# Fitting a helical minibinder to ComJ

This site on Competence protein J (ComJ) from Luteibacter mixes aromatic and aliphatic side chains with acidic groups and exposed loop backbone. A binder has to cover the greasy patches without stranding polar atoms away from water or a hydrogen-bonding partner.

Target sequence: MREIFSIDVSHRQLAVFSPDLENPFNVWTDEAFRVGYSWRPESCSFASDEDGAHQVDVIVDDAFPEPAQDAVRSIEVLLDISSIAELEVASISESRVLPLRAGRYRVRSEYIPAATVALPRFVLALAPLLKPAH

Starting binder, 88 residues: SELLKRFKHAVSMAQYLKEEFQAMLDDPDPPSEETRDILIEWFFKLQGYFREFAEEIPDADPEDRPEILRLAEEVLDLFDEIEEILRQ

Here is the predicted structure of the unmutated complex.
């Protein structure tokens, strides 16, 4: 699966979680600000350099694609997708909900700053930690 | 609805900010002044977003309106609590 869309980023972060999660926005410690993400098993927020429109590229596959050459940050976490089998990608003001099988995923978030004519963007790669049985 | 989700997200962010500002008062090892300043900026920005969302309430779906109004009241209560914490 590959989905490309735009999200108006607020509070310089983009969050990923299952839509049934109550209180999806995480605590930001000094360390979280330093490393550029705030994480718990059910929800991760990834820092942006700015507010405003960002392109978001979500790639779900058994393996990560090749790293983006122009990314200035690359963060890998584990994320649990609940039995509702949906991923939400959100700011305060905007969200997108995508189908995603329940389970534990490796998630790689790459941040690419704005270029001359290109929006800043996140590339979110998700790979199942263990292949589900068929 | 989208407006209902916006108010739910506003409550979640306001609750997080309240907990962080309260922890700064109580914790013998508080976060840096840089982090505190960022979180204060986030609080002011959230107040701005709240005003924008509140302007949309008259156009809300009737089915969502009772919950939206409840959430809006919750956000305002959290803002009052945060302001009291920051005054200390």

All structures and changes in binding described here are computed, not measured. Each mutant is made from the best design so far, called the template, and is compared with it.

## 1. Y16E

What happens when Y16E puts glutamate in place of tyrosine in the binder's first helix?

Prediction: The modelled interface deteriorates sharply. In the template, Y16 rests against target V27 and hydrogen-bonds to the backbone of target W28. The mutant cannot be placed reliably, so its contacts are unknown, but a charge may be costly beside the nonpolar valine. The starting design remains the template.

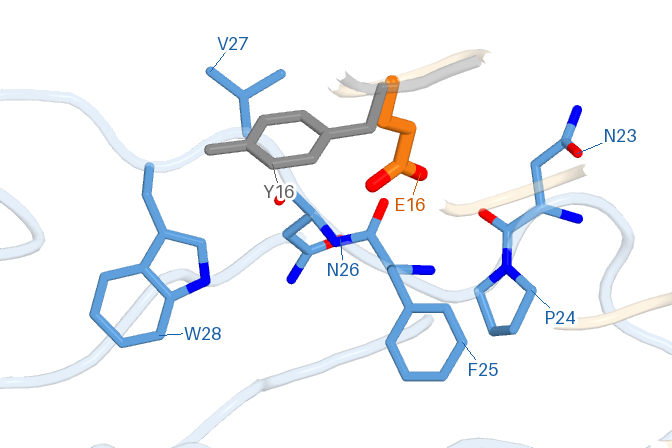
Y16E overlaid on the template's pose, with the old side chain gray, the new one orange and target residues, including V27 and W28, blue. Here and below, any dashes link polar atoms that lie close in one sampled model; some don't hold up in repeat predictions, and the text doesn't count them.

## 2. I38S

Can serine stand in for isoleucine in the binder's second helix, as I38S?

Prediction: This mutant comes out far behind, with no dependable bound arrangement. Binder I38 lies against target F33, and a short, polar serine probably leaves that ring poorly covered. I38 stays.

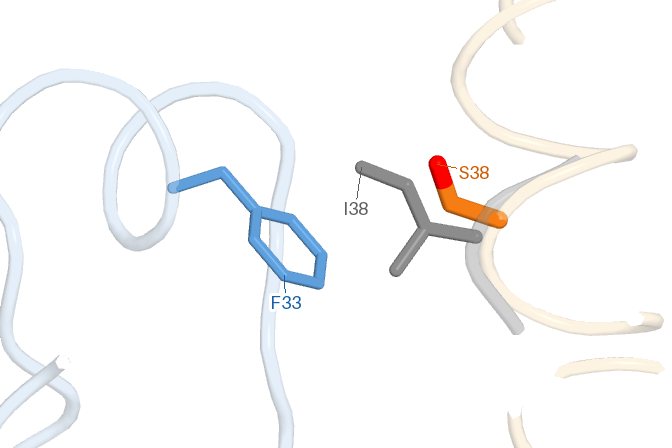
I38S overlaid on the template's pose, beside target F33.

## 3. T35S and F53S

How does the binder fare with both T35S and F53S in its second helix?

Prediction: The interface deteriorates greatly in the model, and the pair is dropped. Binder T35 hydrogen-bonds to target D30 and touches F33, while binder F53 covers target I92 and S93. Serine keeps threonine's hydroxyl, but both replacements remove nonpolar surface. The mutant's placement is uncertain, and the loss cannot be assigned to either alone.

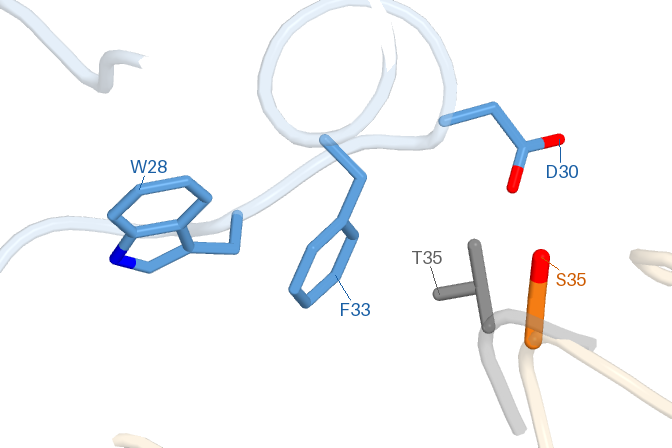
T35S overlaid on the template's pose, near target W28, D30 and F33.

## 4. P31L and F53D

What follows from combining P31L, in a binder loop, with F53D in the second helix?

Prediction: The pair falls far behind the template and finds no convincing fit. Binder P31 only grazes target D30, though proline may help shape the loop. Aspartate at binder position 53 would bring a charge to where a ring covered target I92. Either could be responsible, and neither is kept.

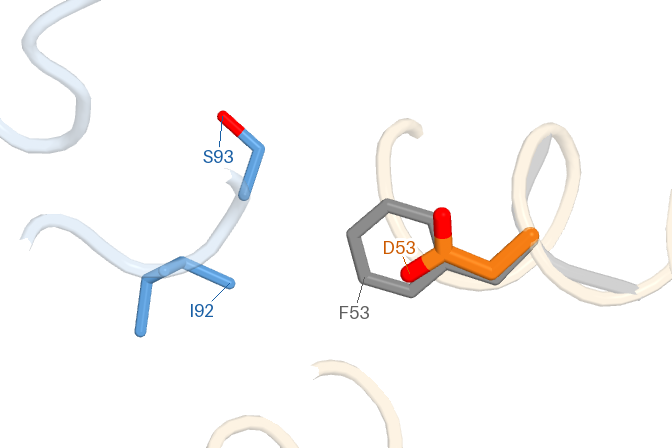
F53D overlaid on the template's pose, beside target I92 and S93.

## 5. F53Y

What does adding a hydroxyl to the binder's ring, through F53Y, do?

Prediction: The modelled interface deteriorates severely. Tyrosine keeps the ring that meets target I92 and S93, yet no trustworthy complex emerges. The hydroxyl may lack room or a polar partner, which would explain why aromatic character alone is insufficient. F53 is retained.

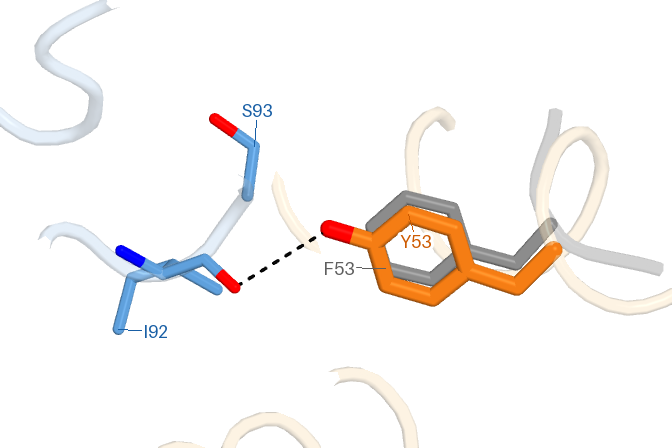
F53Y beside target I92 and S93.

## 6. K45Y

How does K45Y, trading a charge for a ring in the binder's second helix, turn out?

Prediction: It comes out far behind and is set aside. Binder K45 forms a salt bridge with target D51, which tyrosine cannot do. However, the replacement also swaps a flexible chain for a bulky ring that may fit poorly. With the mutant's geometry unresolved, this result does not show that the salt bridge is needed.

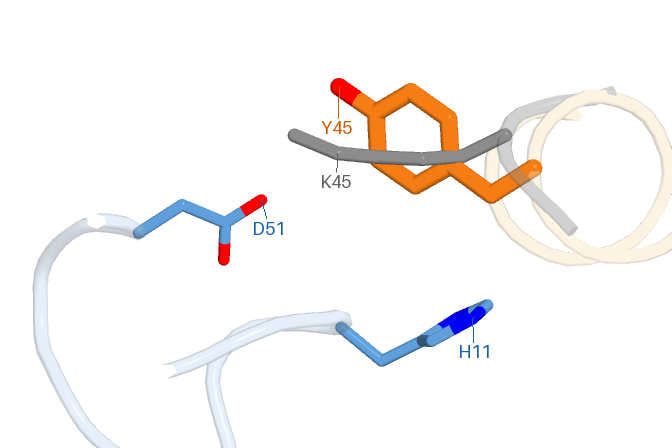
K45Y near target H11 and D51.

## 7. H9V

What if H9V puts valine in the binder's first helix?

Prediction: A large deterioration of the modelled interface follows. Binder H9 sits against target F25 and I92 and hydrogen-bonds to the backbone of S91. Valine's contacts cannot be read with confidence, but it is shorter, offers no side-chain hydrogen bond and is a modest helix former, any of which might contribute. H9 stays.

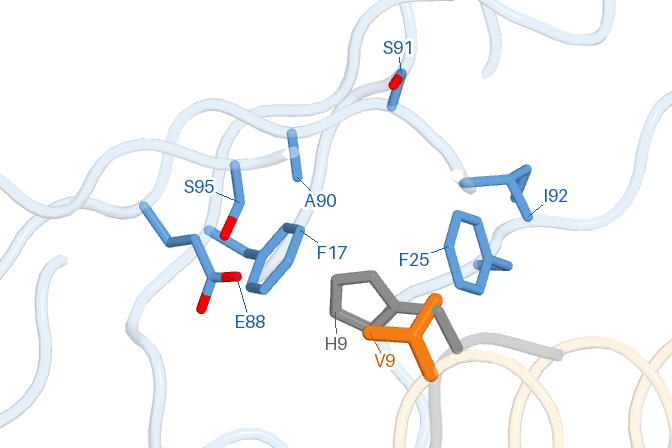
H9V among target F25, S91 and I92.

## 8. Y16K

Does a positive charge suit binder position 16, as in Y16K?

Prediction: Lysine comes out far behind tyrosine and is not adopted. The template's contacts with target V27 and W28 give way to an ill-defined complex. Since both charges fare badly on this template, the difficulty may lie in removing water from any charged group here.

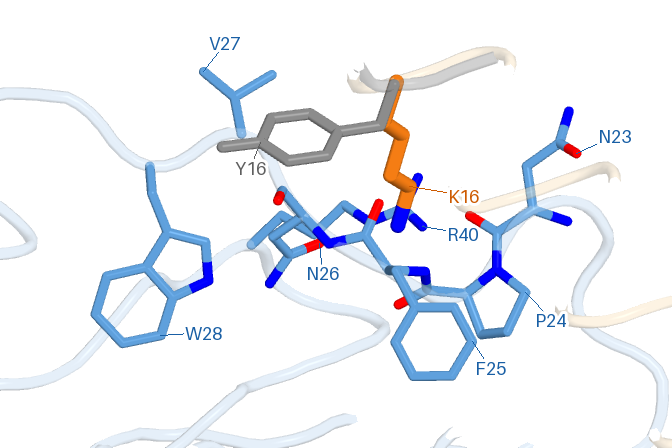
Y16K overlaid on the template's pose, near target V27, W28 and R40.

## 9. F53H

How does a different ring, introduced by F53H, serve the binder's second helix?

Prediction: The modelled interface again deteriorates steeply, leaving the binder's position in doubt. Histidine is smaller and more polar than phenylalanine. Together with F53Y, this suggests that the patch at target I92 and S93 prefers a wholly nonpolar ring. The template is unchanged.

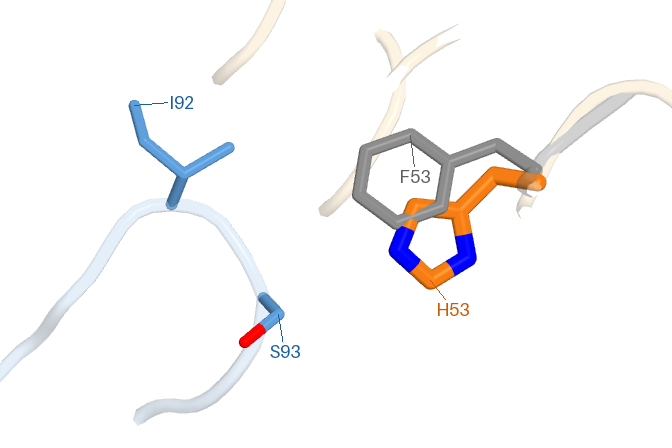
F53H overlaid on the template's pose, beside target I92 and S93.

## 10. H9V and P31R

What happens when H9V is joined by P31R in the binder's loop?

Prediction: The double mutant ends up far behind and is discarded. Arginine could in principle pair with target D30, which binder P31 only brushes, but there is no reliable structure to support that. H9V alone already causes a large loss, so P31R provides no evident rescue and its own effect is unknown.

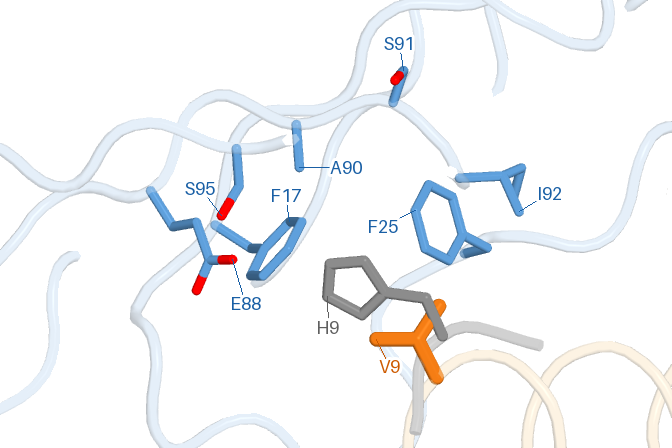
H9V in the double mutant, near target F25, S91 and I92.

## 11. H9D

Can aspartate take histidine's place in the binder, through H9D?

Prediction: The interface deteriorates heavily in the model, with no settled way of docking. Aspartate would put a negative charge near nonpolar target F25 and I92 and acidic E88. Like valine, it lacks histidine's flat ring, a plausible common cause. H9 remains.

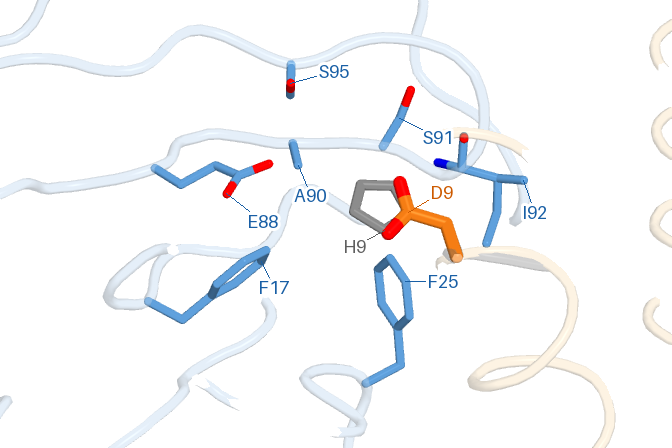
H9D overlaid on the template's pose, near target F25, E88 and I92.

## 12. M13F

What comes of M13F, exchanging methionine for phenylalanine in the binder's first helix?

Prediction: The modelled interface improves. Binder F13 keeps methionine's contacts with target F25 and I92 and also reaches H11, so the broad, rigid ring probably fills this space better. Elsewhere, binder S12 gains a hydrogen bond to target N23, and binder Y49 meets target S93.

Hydrogen bonds from binder K5 to target S95 and from binder H9 to the target S91 backbone are lost. That suggests H9 matters more for its packing than for that bond. This mutant becomes the template.

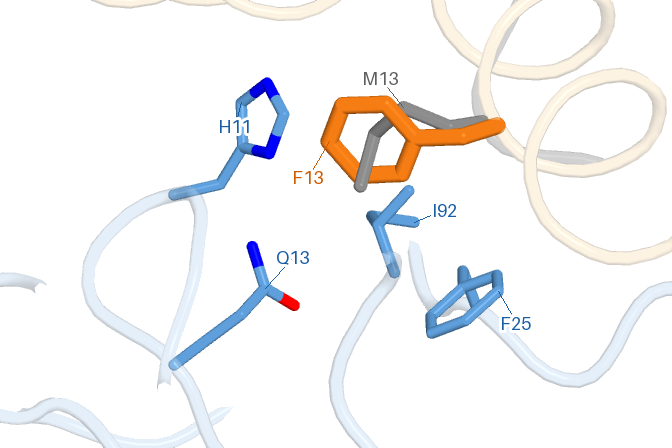
M13F among target H11, Q13, F25 and I92.

## 13. Y16N

How does a neutral amide do at binder position 16, with Y16N?

Prediction: This mutant comes out ahead. Binder N16 still touches target V27, and it exchanges tyrosine's hydrogen bond to the W28 backbone for bonds to the backbone of target F25 and N26. Binder S12 now lies against target N23 and bonds to the F25 backbone, while binder K5 regains its bond to target S95.

A compact, uncharged side chain may let the helix settle against this loop. Glutamate and lysine were tried before M13F, however, so the comparison with them is imperfect. Y16N joins the template.

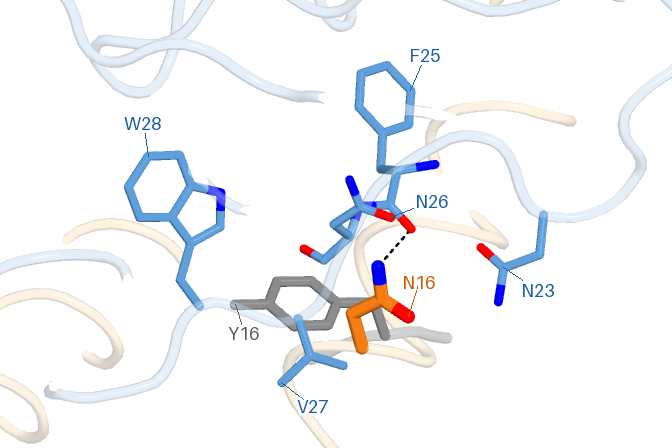
Y16N beside target F25, N26, V27 and W28.

## 14. Q15K and N16A

What is the effect of the neighbouring replacements Q15K and N16A in the binder's first helix?

Prediction: Together they improve the modelled interface. Binder position 15 only skims target N23, before and after. Binder A16 keeps the contact with target V27 but gives up asparagine's hydrogen bonds, and binder S12 loses its bond to N23. Meanwhile, binder E19 and E20 come to rest on target V27 and T29, respectively.

Alanine's small size and preference for helices may allow a closer fit, although its contribution cannot be separated from that of Q15K. Both are carried forward.

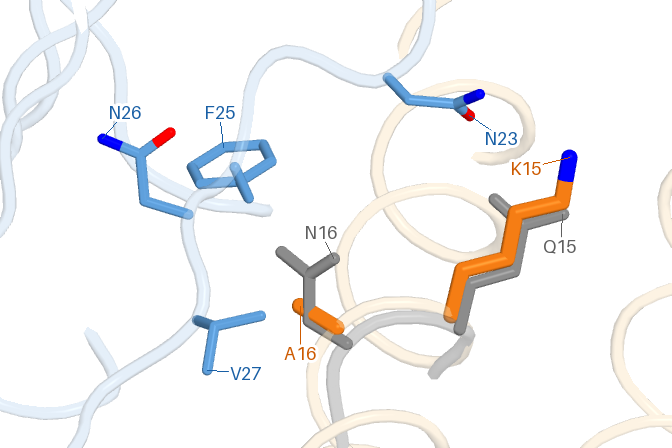
Q15K and N16A near target N23, F25, N26 and V27.

## 15. E73Q

Does removing a charge from the binder's third helix, with E73Q, make a difference?

Prediction: The mutant comes out about level with the template. Neither glutamate nor glutamine makes lasting contact with the target, which is consistent with the lack of effect. E73 is kept.

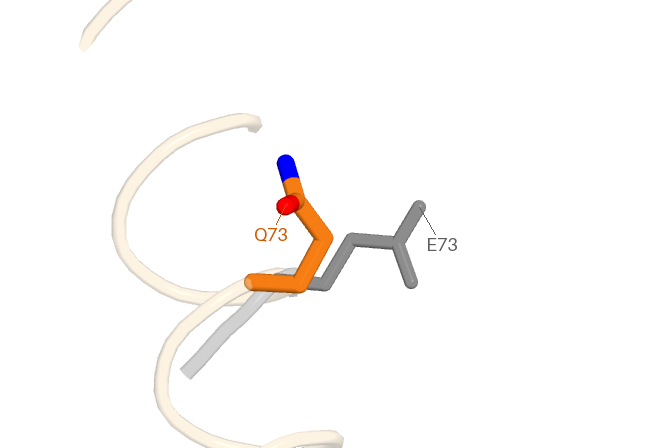
E73Q, with no target residue near enough to be drawn.

## 16. K45E

What happens when K45E reverses a charge in the binder's second helix?

Prediction: The modelled interface is essentially as good as before. Both side chains lie against target H11, but the salt bridge to target D51 becomes a close approach of like charges. Binder L46 and Y49 gain contact with target I92, while binder R6 loses its packing against target S93.

The new packing may offset the repulsion, or the salt bridge may be worth little. The K45Y result could therefore reflect shape more than charge, though it arose on a different template. K45 stays.

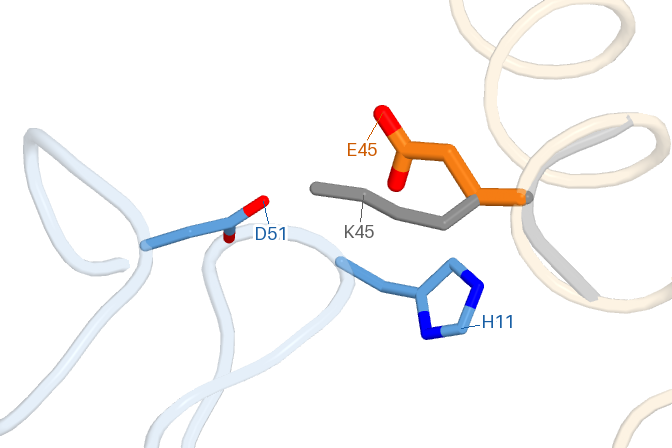
K45E near target H11 and D51.

## The resulting design

The best design carries M13F, Q15K and Y16A relative to the start. It comes out far ahead of the starting binder in the prediction, and its interface is modelled with confidence.

Final sequence: SELLKRFKHAVSFAKALKEEFQAMLDDPDPPSEETRDILIEWFFKLQGYFREFAEEIPDADPEDRPEILRLAEEVLDLFDEIEEILRQ

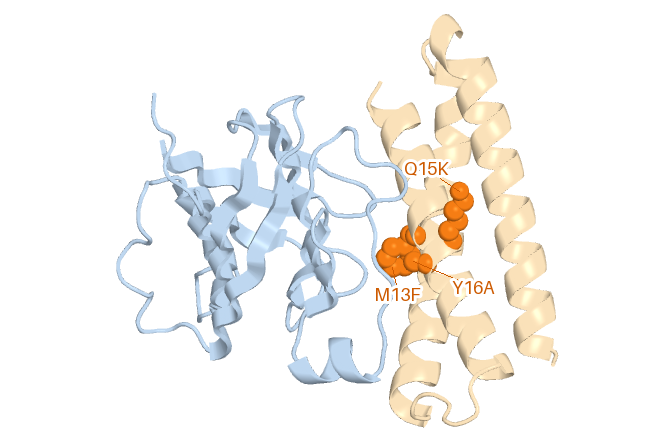
The final complex, with the target pale blue, the binder pale orange and side chains that differ from the start as orange spheres.

## What ComJ wants from a binder

On the binder's first helix, the predictions favor histidine at 9 against target F25, and phenylalanine at 13 against target H11, F25 and I92. Binder position 16 does best with a small, uncharged residue beside target V27. On the second helix, they favor nonpolar isoleucine at 38 over target F33, and phenylalanine at 53 over target I92 and S93.

Other contacts persist without being tested individually. Binder W42 meets target H11, W28 and F33, and binder Y49 meets target S10 and H11. Binder K5 pairs with target E88, while binder S32 and T35 hydrogen-bond to target D30.

In the binder, the predictions argue against valine or aspartate at 9, a charge at 16, serine at 38, tyrosine at 45 and polar rings at 53. Position 45 accepts a flexible side chain of either charge in the final design. Overall, they favor close, well-shaped coverage of the target's nonpolar patches, even at the cost of an individual hydrogen bond.